# Tuning an antibody against D-alanyl carrier protein

The antibody Fv studied here covers a largely helical surface of the D-alanyl carrier protein from Bacillales, where hydrophobic side chains lie among small polar groups, acidic residues and a loop arginine. Every structure and binding outcome below comes from computation rather than experiment.

Target sequence: MEFNEKVLDLLAEVTETEEVKDDLNLNLFDEGLLDSMGTVQLLMEVESTLDITVPVSEFDRETWATPAMIIERLKEFE

Starting Fv: VH: QVQLQESGPGLVKPSQTLSLTCSFSGFSLNTYAIGIGWIRQPSGKGLEWLAHIDGKDETDYNPSLKSRLTISKDTSKNQVSLKITSVTAADTAVYFCARELKLFKILESWGQGTLVTVSS VL: DIQMTQSTSSLSASVGDRVTITCRASQSISDDLNWYQQKPGKAVKLLIYWASRLQSGVPSRFSGSGSGTDYTLTISSLQQEDFATYFCQQGYSLPWTFGQGTKLEIK

In silico complex, binder last:
């Protein structure tokens, strides 16, 4: 719960919308809410705030596309 | 605003070491997600990726040139350097540096390039 | 190394034309395909990443498509500033490799 809320807060900040908290299955890349620099910003804030470093080899557009997926993937590296 | 600028010697004699510097501004090179890559283009030819270094000092080199290449960074100067040893005429090219977004495998912002000619 | 082939080295077109440029990889690259624009003396510009995603600040007349080994860059209505050389690049495995380029010239 606390972890999920922290990630959703970061996502809302980076995407500049609270919609990411309401629709956890929203495809952030297809909707144009998250682009290349927005993704880098998210992962920098995740590293600094949650002490999680995502391996470059584990990142891909298909399993990091929605708020729900991002939360699940970040938990793997917690 | 992101800016990258290459500088180099212009002319280098065969067998010498070519040293190139990428000076950048508008971002920090302190995360694994951002790197600086080097790409070259011989006259009238295609682009060849050479090497990259990220904000955590992780490097990769093009295997075809790996024994001659060294990439390093100086964070205090916002600079990345590339050295190419034992140069020949085949190393004559325009050299570019670019901000690499490693998670996306893209060369997102490029400098204008600097010409290096290897000639006796 | 993955070889990237742009079978057309030069293409002539007029302002207003629809232009397509193709790129073929020597193996499947799972849409890790990027397109760049190069003009002499200018910084190279990223246009398209992930085969079809438009880079921020790139005009919407540019689009990318394709999958597997075959990819296409399309300019829907050619403008004066679009005369340049276009390169594809694969991001599937190191070393990153580029196509030989397609030079788009005024007819």
């Amino acid at each position: 719960m606390e972890f999920n809320e922290k990630v959703l807060d970061l996502l809302a900040e980076v995407t500049e919308t609270e919609e990411v908290k309401d629709d956890l299955n929203l495809n952030l890349f297809d909707e144009g809410l998250l682009d290349s620099m927005g993704t880098v910003q998210l992962l920098m804030e995740v590293e600094s705030t949650l002490d999680i470093t995502v391996p470059v080899s584990e990142f891909d557009r298909e399993t990091w596309a929605t708020p729900a997926m991002i939360i699940e993937r970040l938990k793997e590296f917690e | 605003q992101v800016q990258l600028q290459e500088s180099g010697p212009g002319l280098v004699k065969p067998s010498q070491t070519l040293s190139l510097t990428c000076s950048f501004s508008g971002f920090s090179l302190n995360t694994y997600a951002i790197g600086i890559g080097w790409i070259r283009q011989p006259s009238g030819k295609g682009l060849e990726w050479l090497a990259h270094i990220d904000g955590k000092d992780e490097t990769d080199y093009n295997p075809s040139l790996k024994s001659r290449l060294t990439i390093s960074k100086d964070t205090s100067k916002n600079q990345v350097s590339l050295k190419i040893t034992s140069v020949t005429a085949a190393d004559t090219a325009v050299y570019f540096c670019a901000r690499e977004l490693k998670l996306f495998k893209i060369l997102e912002s490029w400098g204008q390039g600097t010409l290096v000619t290897v000639s006796s | 190394d993955i070889q990237m082939t742009q079978s057309t080295s030069s293409l002539s077109a007029s302002v207003g034309d629809r232009v397509t440029i193709t790129c073929r990889a020597s193996q499947s690259i799972s849409d890790d395909l990027n397109w760049y624009q190069q003009k002499p003396g200018k910084a190279v510009k990223l246009l398209i990443y992930w085969a079809s995603r438009l880079q921020s600040g790139v005009p919407s007349r540019f689009s990318g498509s394709g999958s597997g080994t075959d990819y296409t860059l399309t300019i829907s209505s050619l403008q004066q500033e679009d005369f340049a050389t276009y390169f594809c690049q694969q991001g599937y495995s190191l070393p990153w490799t580029f196509g030989q380029g397609t030079k788009l010239e005024i007819k």

The prefixes H: and L: mark the antibody's heavy and light chains, and residues without a prefix belong to the target. Numbering is sequential along each chain. Each round makes substitutions in the template, meaning the best design so far, and is judged against it.

## The CDR-L2 edge

Round 1 tries H:K102F + L:W50Q, and the predicted consequence is a loss of binding. H:Phe102 meets Val56 just as the lysine does. L:Trp50 spreads its broad ring across Phe29, Phe59 and Arg61, whereas glutamine hydrogen-bonds to Arg61 and gives up both phenylalanines. The lost aromatic contact is the likelier cause, though the substitutions are not separated.

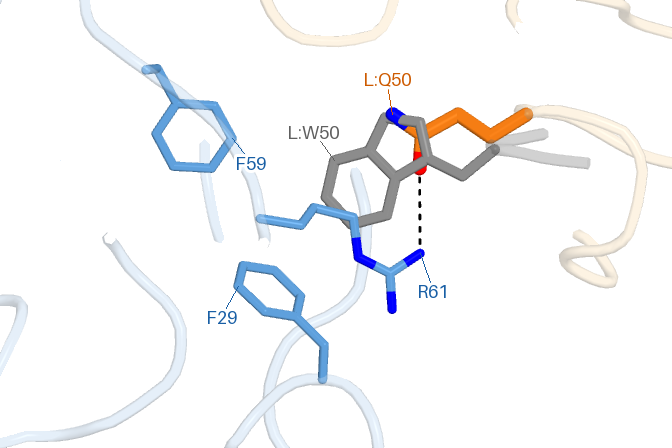
L:W50Q with target Phe29, Phe59 and Arg61, showing the old side chain in gray, the new one in orange and target residues in blue. Each close-up shows one of several predicted models, with close polar atoms joined by dashes; only those that persist from model to model count as bonds in the text.

In round 2, H:K56H + L:W50Y + L:Q55N is predicted to reduce affinity sharply. No reliable complex emerges, so the new contacts cannot be read. In the template, H:Lys56 only grazes Glu47, as L:Gln55 does Ser36. Tyrosine may be too small to stand in for tryptophan, but any of the three changes could contribute.

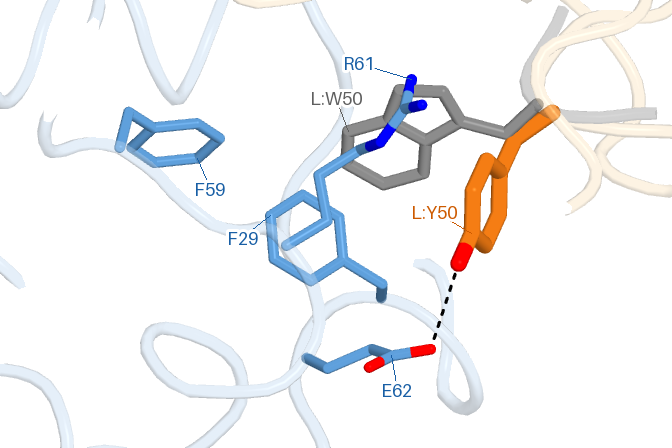
L:W50Y with target Phe29, Phe59, Arg61 and Glu62.

## The heavy-chain loops

The H:L103V variant of round 3 shows essentially unchanged binding in the model, so the template stays. Valine reaches the same Leu43, Val56 and Phe59 as leucine, although H:Ala33 slips off Val40. This hydrophobic patch appears to accept a shorter aliphatic side chain.

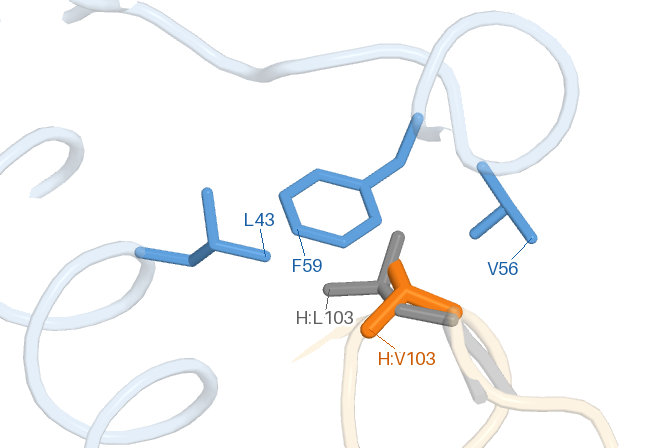
H:L103V with target Leu43, Val56 and Phe59.

Round 4, H:Y32S + H:L103I + L:R53K, looks like neither a better nor a worse binder in the prediction. Isoleucine keeps leucine's partners, and lysine keeps the salt bridge to Asp30 while letting go of Phe29. Serine gives up the tyrosine's contacts with Glu47, Thr53 and Val54, including a hydrogen bond to the Val54 backbone, and only brushes Val56. The contacts do not explain why these losses cost so little.

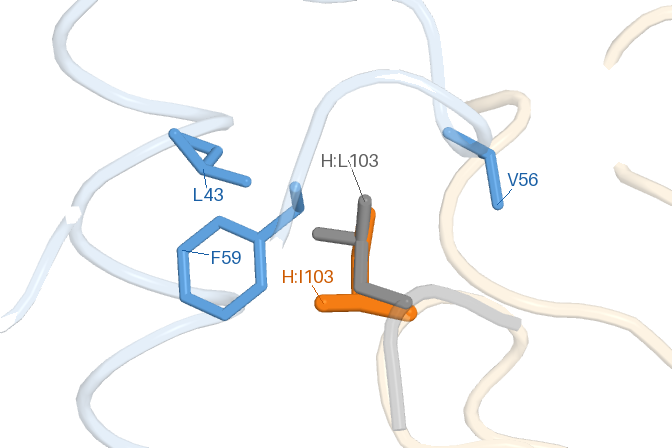
H:L103I beside target Leu43, Val56 and Phe59.

Round 5 brings H:T31I + H:R99G + L:S56F, with a large computed loss and no dependable structure. In the template, H:Thr31 rests against Met44, H:Arg99 lies against Met37 and L:Ser56 skims Asp35. Glycine removes a long side chain and may loosen CDR-H3, but the two bulkier replacements could also interfere.

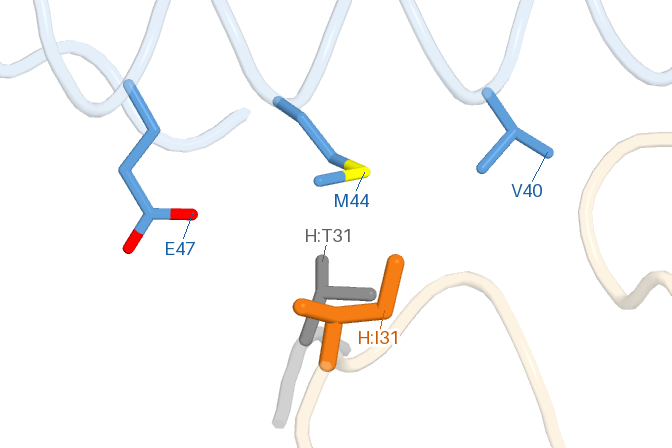
H:T31I with target Val40, Met44 and Glu47.

In round 6, H:Y32F + H:F104T + H:I106Q is predicted to weaken binding greatly, and the antibody cannot be placed with confidence. H:Phe104 normally touches Phe29, Ser36, Thr39 and Phe59, while H:Ile106 just reaches Ser36. Since round 4 tolerates losing H:Tyr32, suspicion falls mainly on exchanging the H:Phe104 ring for a small, polar threonine.

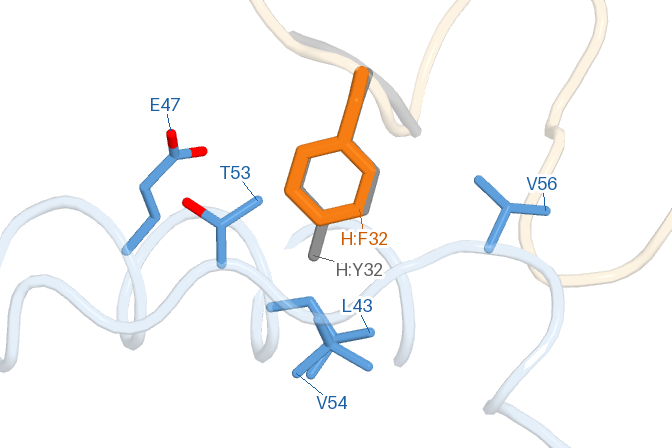
H:Y32F with target Leu43, Glu47, Thr53, Val54 and Val56.

## Around target Ser36 and Phe29

The L:D31T + L:Y49G variant of round 7 shows much poorer modelled binding, with no trustworthy arrangement of the partners. Both original residues make only light contact, L:Asp31 with Arg61 and the framework residue L:Tyr49 with Asp35 and Ser36. That hardly explains the loss, though glycine could leave a cavity where the tyrosine supports nearby loops.

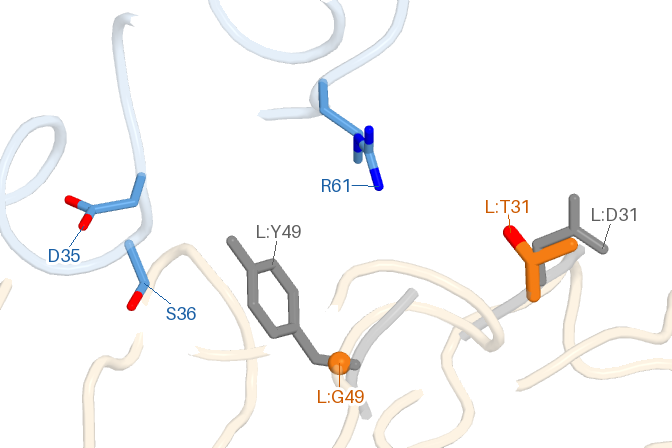
L:D31T + L:Y49G with target Asp35, Ser36 and Arg61.

Round 8, H:K102N, looks level with the template in predicted binding. Asparagine still meets Val56, while H:Phe104 trades Phe29 for Asp35 and H:Tyr32 loses Glu47. The lysine's positive charge therefore seems dispensable.

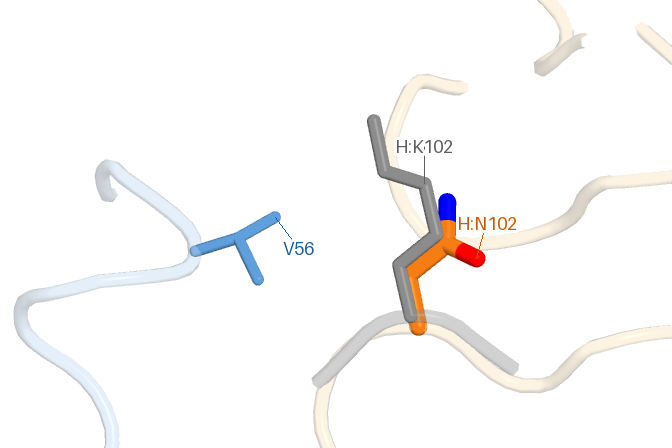
H:K102N beside target Val56.

Round 9 makes H:F104H alone, and the computed consequence is a large loss. The variant has no reliable bound structure. Histidine keeps a ring but is smaller and more polar, which probably suits it poorly to the space between Phe29, Thr39 and Phe59.

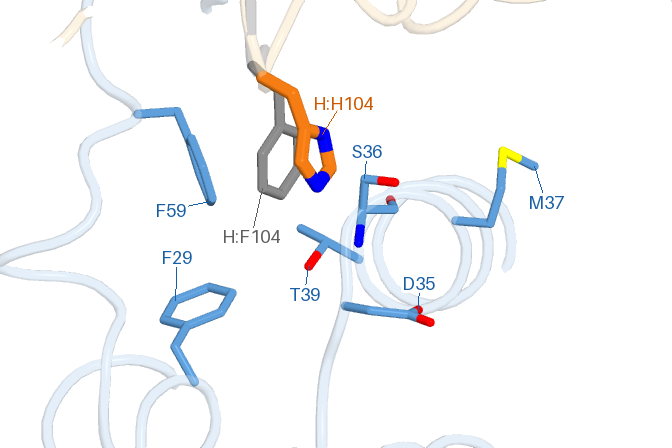
H:F104H laid onto the earlier design's pose, with target Phe29, Ser36, Thr39 and Phe59.

In round 10, L:D31Q + L:W50I is expected to lower affinity steeply, and the model finds no convincing complex. Isoleucine is hydrophobic but lacks the flat face that tryptophan offers to Phe29, Phe59 and Arg61. Removing a negative charge near Arg61 may add to the damage.

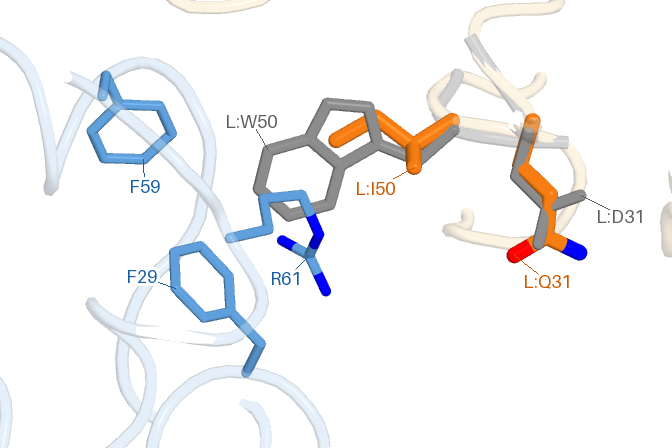
L:D31Q + L:W50I with target Phe29, Phe59 and Arg61.

The L:S30D + L:W50E variant of round 11 shows reduced predicted binding. The backbone hydrogen bond from L:Ser30 to Arg61 disappears, and L:Glu50 loses both phenylalanines while scarcely reaching the arginine. Adding acids near a positive residue apparently achieves little when neither forms a salt bridge and an aromatic contact is sacrificed.

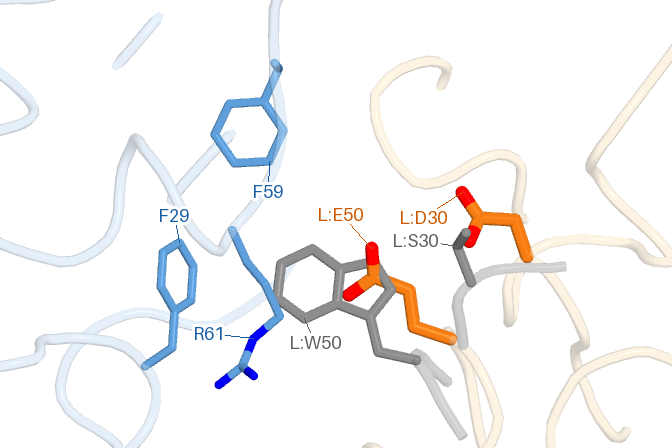
L:S30D + L:W50E with target Phe29, Phe59 and Arg61.

Round 12, L:Y49K, looks like a far worse binder in the model, which gives no dependable placement. This time the tyrosine change stands alone, so the position matters despite its slight contact with Asp35 and Ser36. A supporting role for the ring would fit both the lysine and the glycine results.

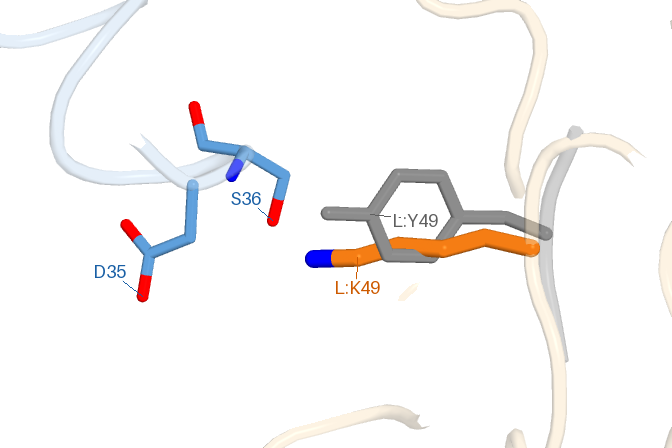
L:Y49K laid onto the earlier design's pose, with target Asp35 and Ser36.

## Target Arg61 and the helical face

Round 13 introduces L:S52D, for a large predicted gain, and this variant becomes the template. Serine has no lasting target contact, whereas aspartate forms a salt bridge with Arg61. Elsewhere, H:Thr31 gains a hydrogen bond to Glu47, while H:Ala33 eases off Val40 and L:Arg53 off Phe29. The likely lesson is placement: unlike the acids of round 11, this one reaches the arginine and leaves L:Trp50 intact.

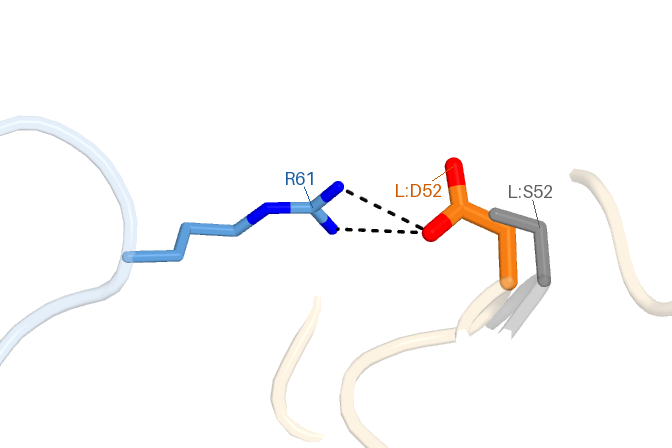
L:S52D with target Arg61.

In round 14, H:L101V + H:F104H is predicted to cut affinity severely, leaving no credible complex. H:Leu101 spans Ser36, Met37 and Val40 in the template, and valine may fall short of them. However, the histidine alone causes a large loss in round 9, so valine's effect cannot be judged.

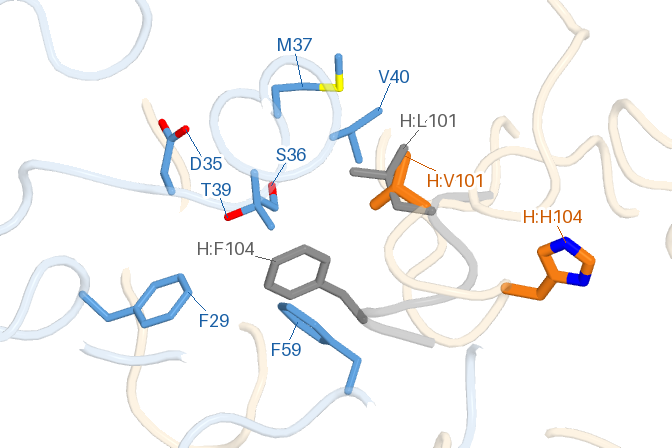
H:L101V + H:F104H laid onto the earlier design's pose, with target Phe29, Ser36, Met37, Thr39, Val40 and Phe59.

The H:Y32S + H:A33L variant of round 15 shows improved computed binding and is carried forward. Alanine only grazes Val40, but leucine settles against both Val40 and Leu43. Serine again surrenders the tyrosine's contacts, and Glu47 loses its hydrogen bond with H:Thr31 and a salt bridge with H:Lys56. The added hydrophobic contact plausibly outweighs these losses, though the leucine is not tested alone.

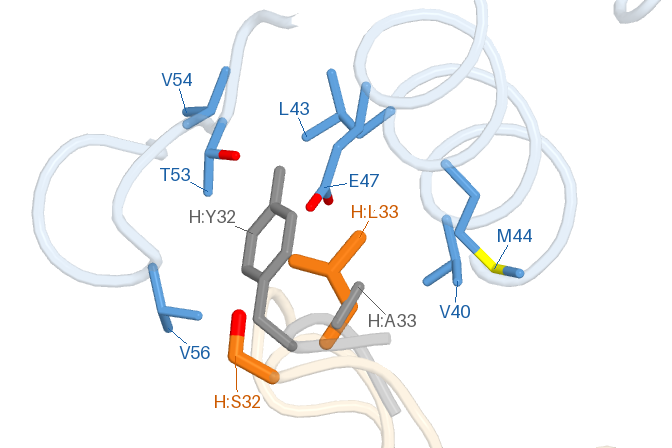
H:Y32S + H:A33L with target Val40, Leu43, Glu47, Thr53, Val54 and Val56.

Round 16, H:S28P + L:D52N + L:R53K, looks about as good as the template in the prediction and is not kept. Proline makes a faint new contact with Met44. Asparagine drops the salt bridge to Arg61 and L:Trp50 loses a backbone hydrogen bond to it, but L:Asp32 and the L:Asp31 backbone take over those roles. Lysine retains Asp30, touches Phe29 and avoids the close approach of like charges between L:Arg53 and Arg61. These changes may roughly cancel.

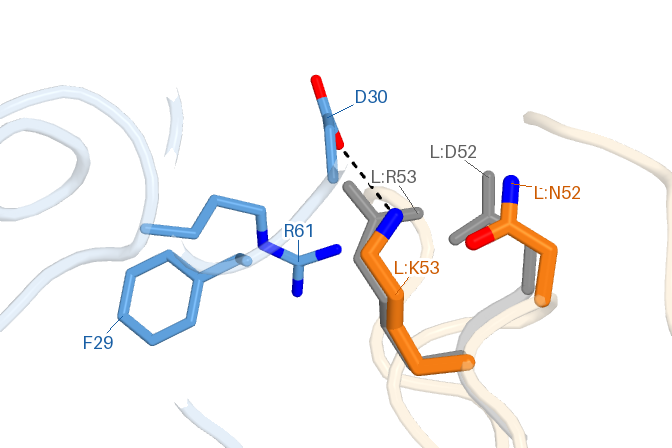
L:D52N + L:R53K with target Phe29, Asp30 and Arg61.

Round 17 combines H:S32Y + H:G35A + L:R53I, giving a predicted gain and a new template. The restored tyrosine lies along Thr53, Val54 and Val56 and hydrogen-bonds to the Val54 backbone. Isoleucine forfeits the Asp30 salt bridge but rests against Arg61 without repelling it, and L:Ser56 gains a hydrogen bond to Asp35. H:Ala35, like the glycine, stays clear of the target. Both the tyrosine and the relief of repulsion could help, and their shares are unknown.

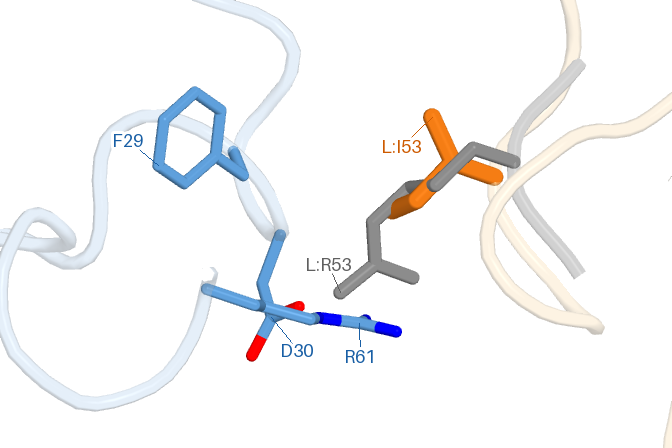
L:R53I with target Phe29, Asp30 and Arg61.

In round 18, H:E108D is predicted to preserve affinity, and the template stands. Glutamate only brushes Met37, and the shorter aspartate makes no lasting contact, suggesting that this touch contributes little.

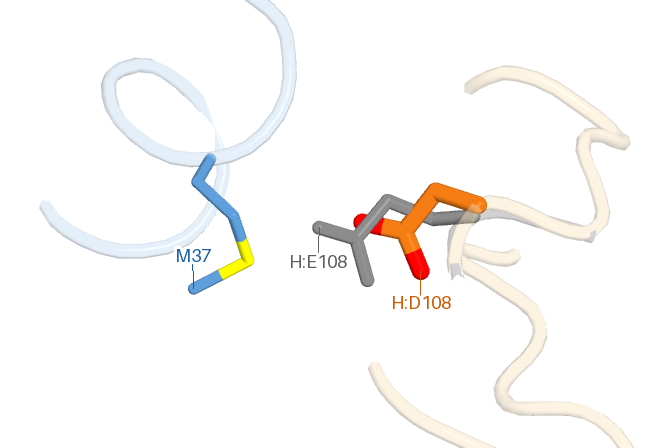
H:E108D beside target Met37.

## The whole interface

The best design is the round 17 template, which is predicted to bind far better than the start. It carries H:A33L + H:G35A + L:S52D + L:R53I.

Final Fv: VH: QVQLQESGPGLVKPSQTLSLTCSFSGFSLNTYLIAIGWIRQPSGKGLEWLAHIDGKDETDYNPSLKSRLTISKDTSKNQVSLKITSVTAADTAVYFCARELKLFKILESWGQGTLVTVSS VL: DIQMTQSTSSLSASVGDRVTITCRASQSISDDLNWYQQKPGKAVKLLIYWADILQSGVPSRFSGSGSGTDYTLTISSLQQEDFATYFCQQGYSLPWTFGQGTKLEIK

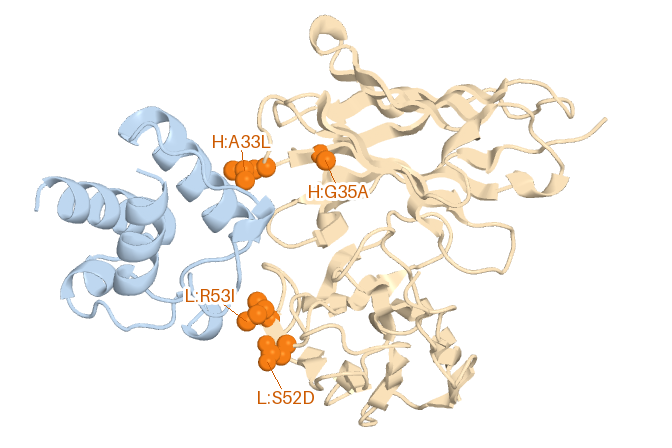
The final complex, with the target in pale blue, the antibody in pale orange and side chains that differ from the start as orange spheres.

For this target, the predictions favor a hydrophobic center supplied by the heavy chain. H:Phe104 sits against Ser36, Thr39 and Phe59, while H:Leu33, H:Ile34, H:Arg99 and H:Leu101 together cover Met37, Val40 and Leu43. H:Leu103 meets Leu43, Val56 and Phe59, where valine or isoleucine also appears to serve. H:Tyr32 adds contact around Val54 but seems optional, as does the charge on H:Lys102.

On the light chain, they favor the broad ring of L:Trp50 across Phe29, Phe59 and Arg61, along with L:Tyr49 beside Ser36. Target Arg61 appears best served by an acid within reach, as L:Asp52 is, and perhaps by an uncharged neighbor such as L:Ile53.

The predictions argue most directly against a polar replacement for H:Phe104 and against removing the L:Tyr49 ring. Replacing L:Trp50 or reducing H:Arg99 to glycine also looks risky, although that evidence comes only from combined substitutions.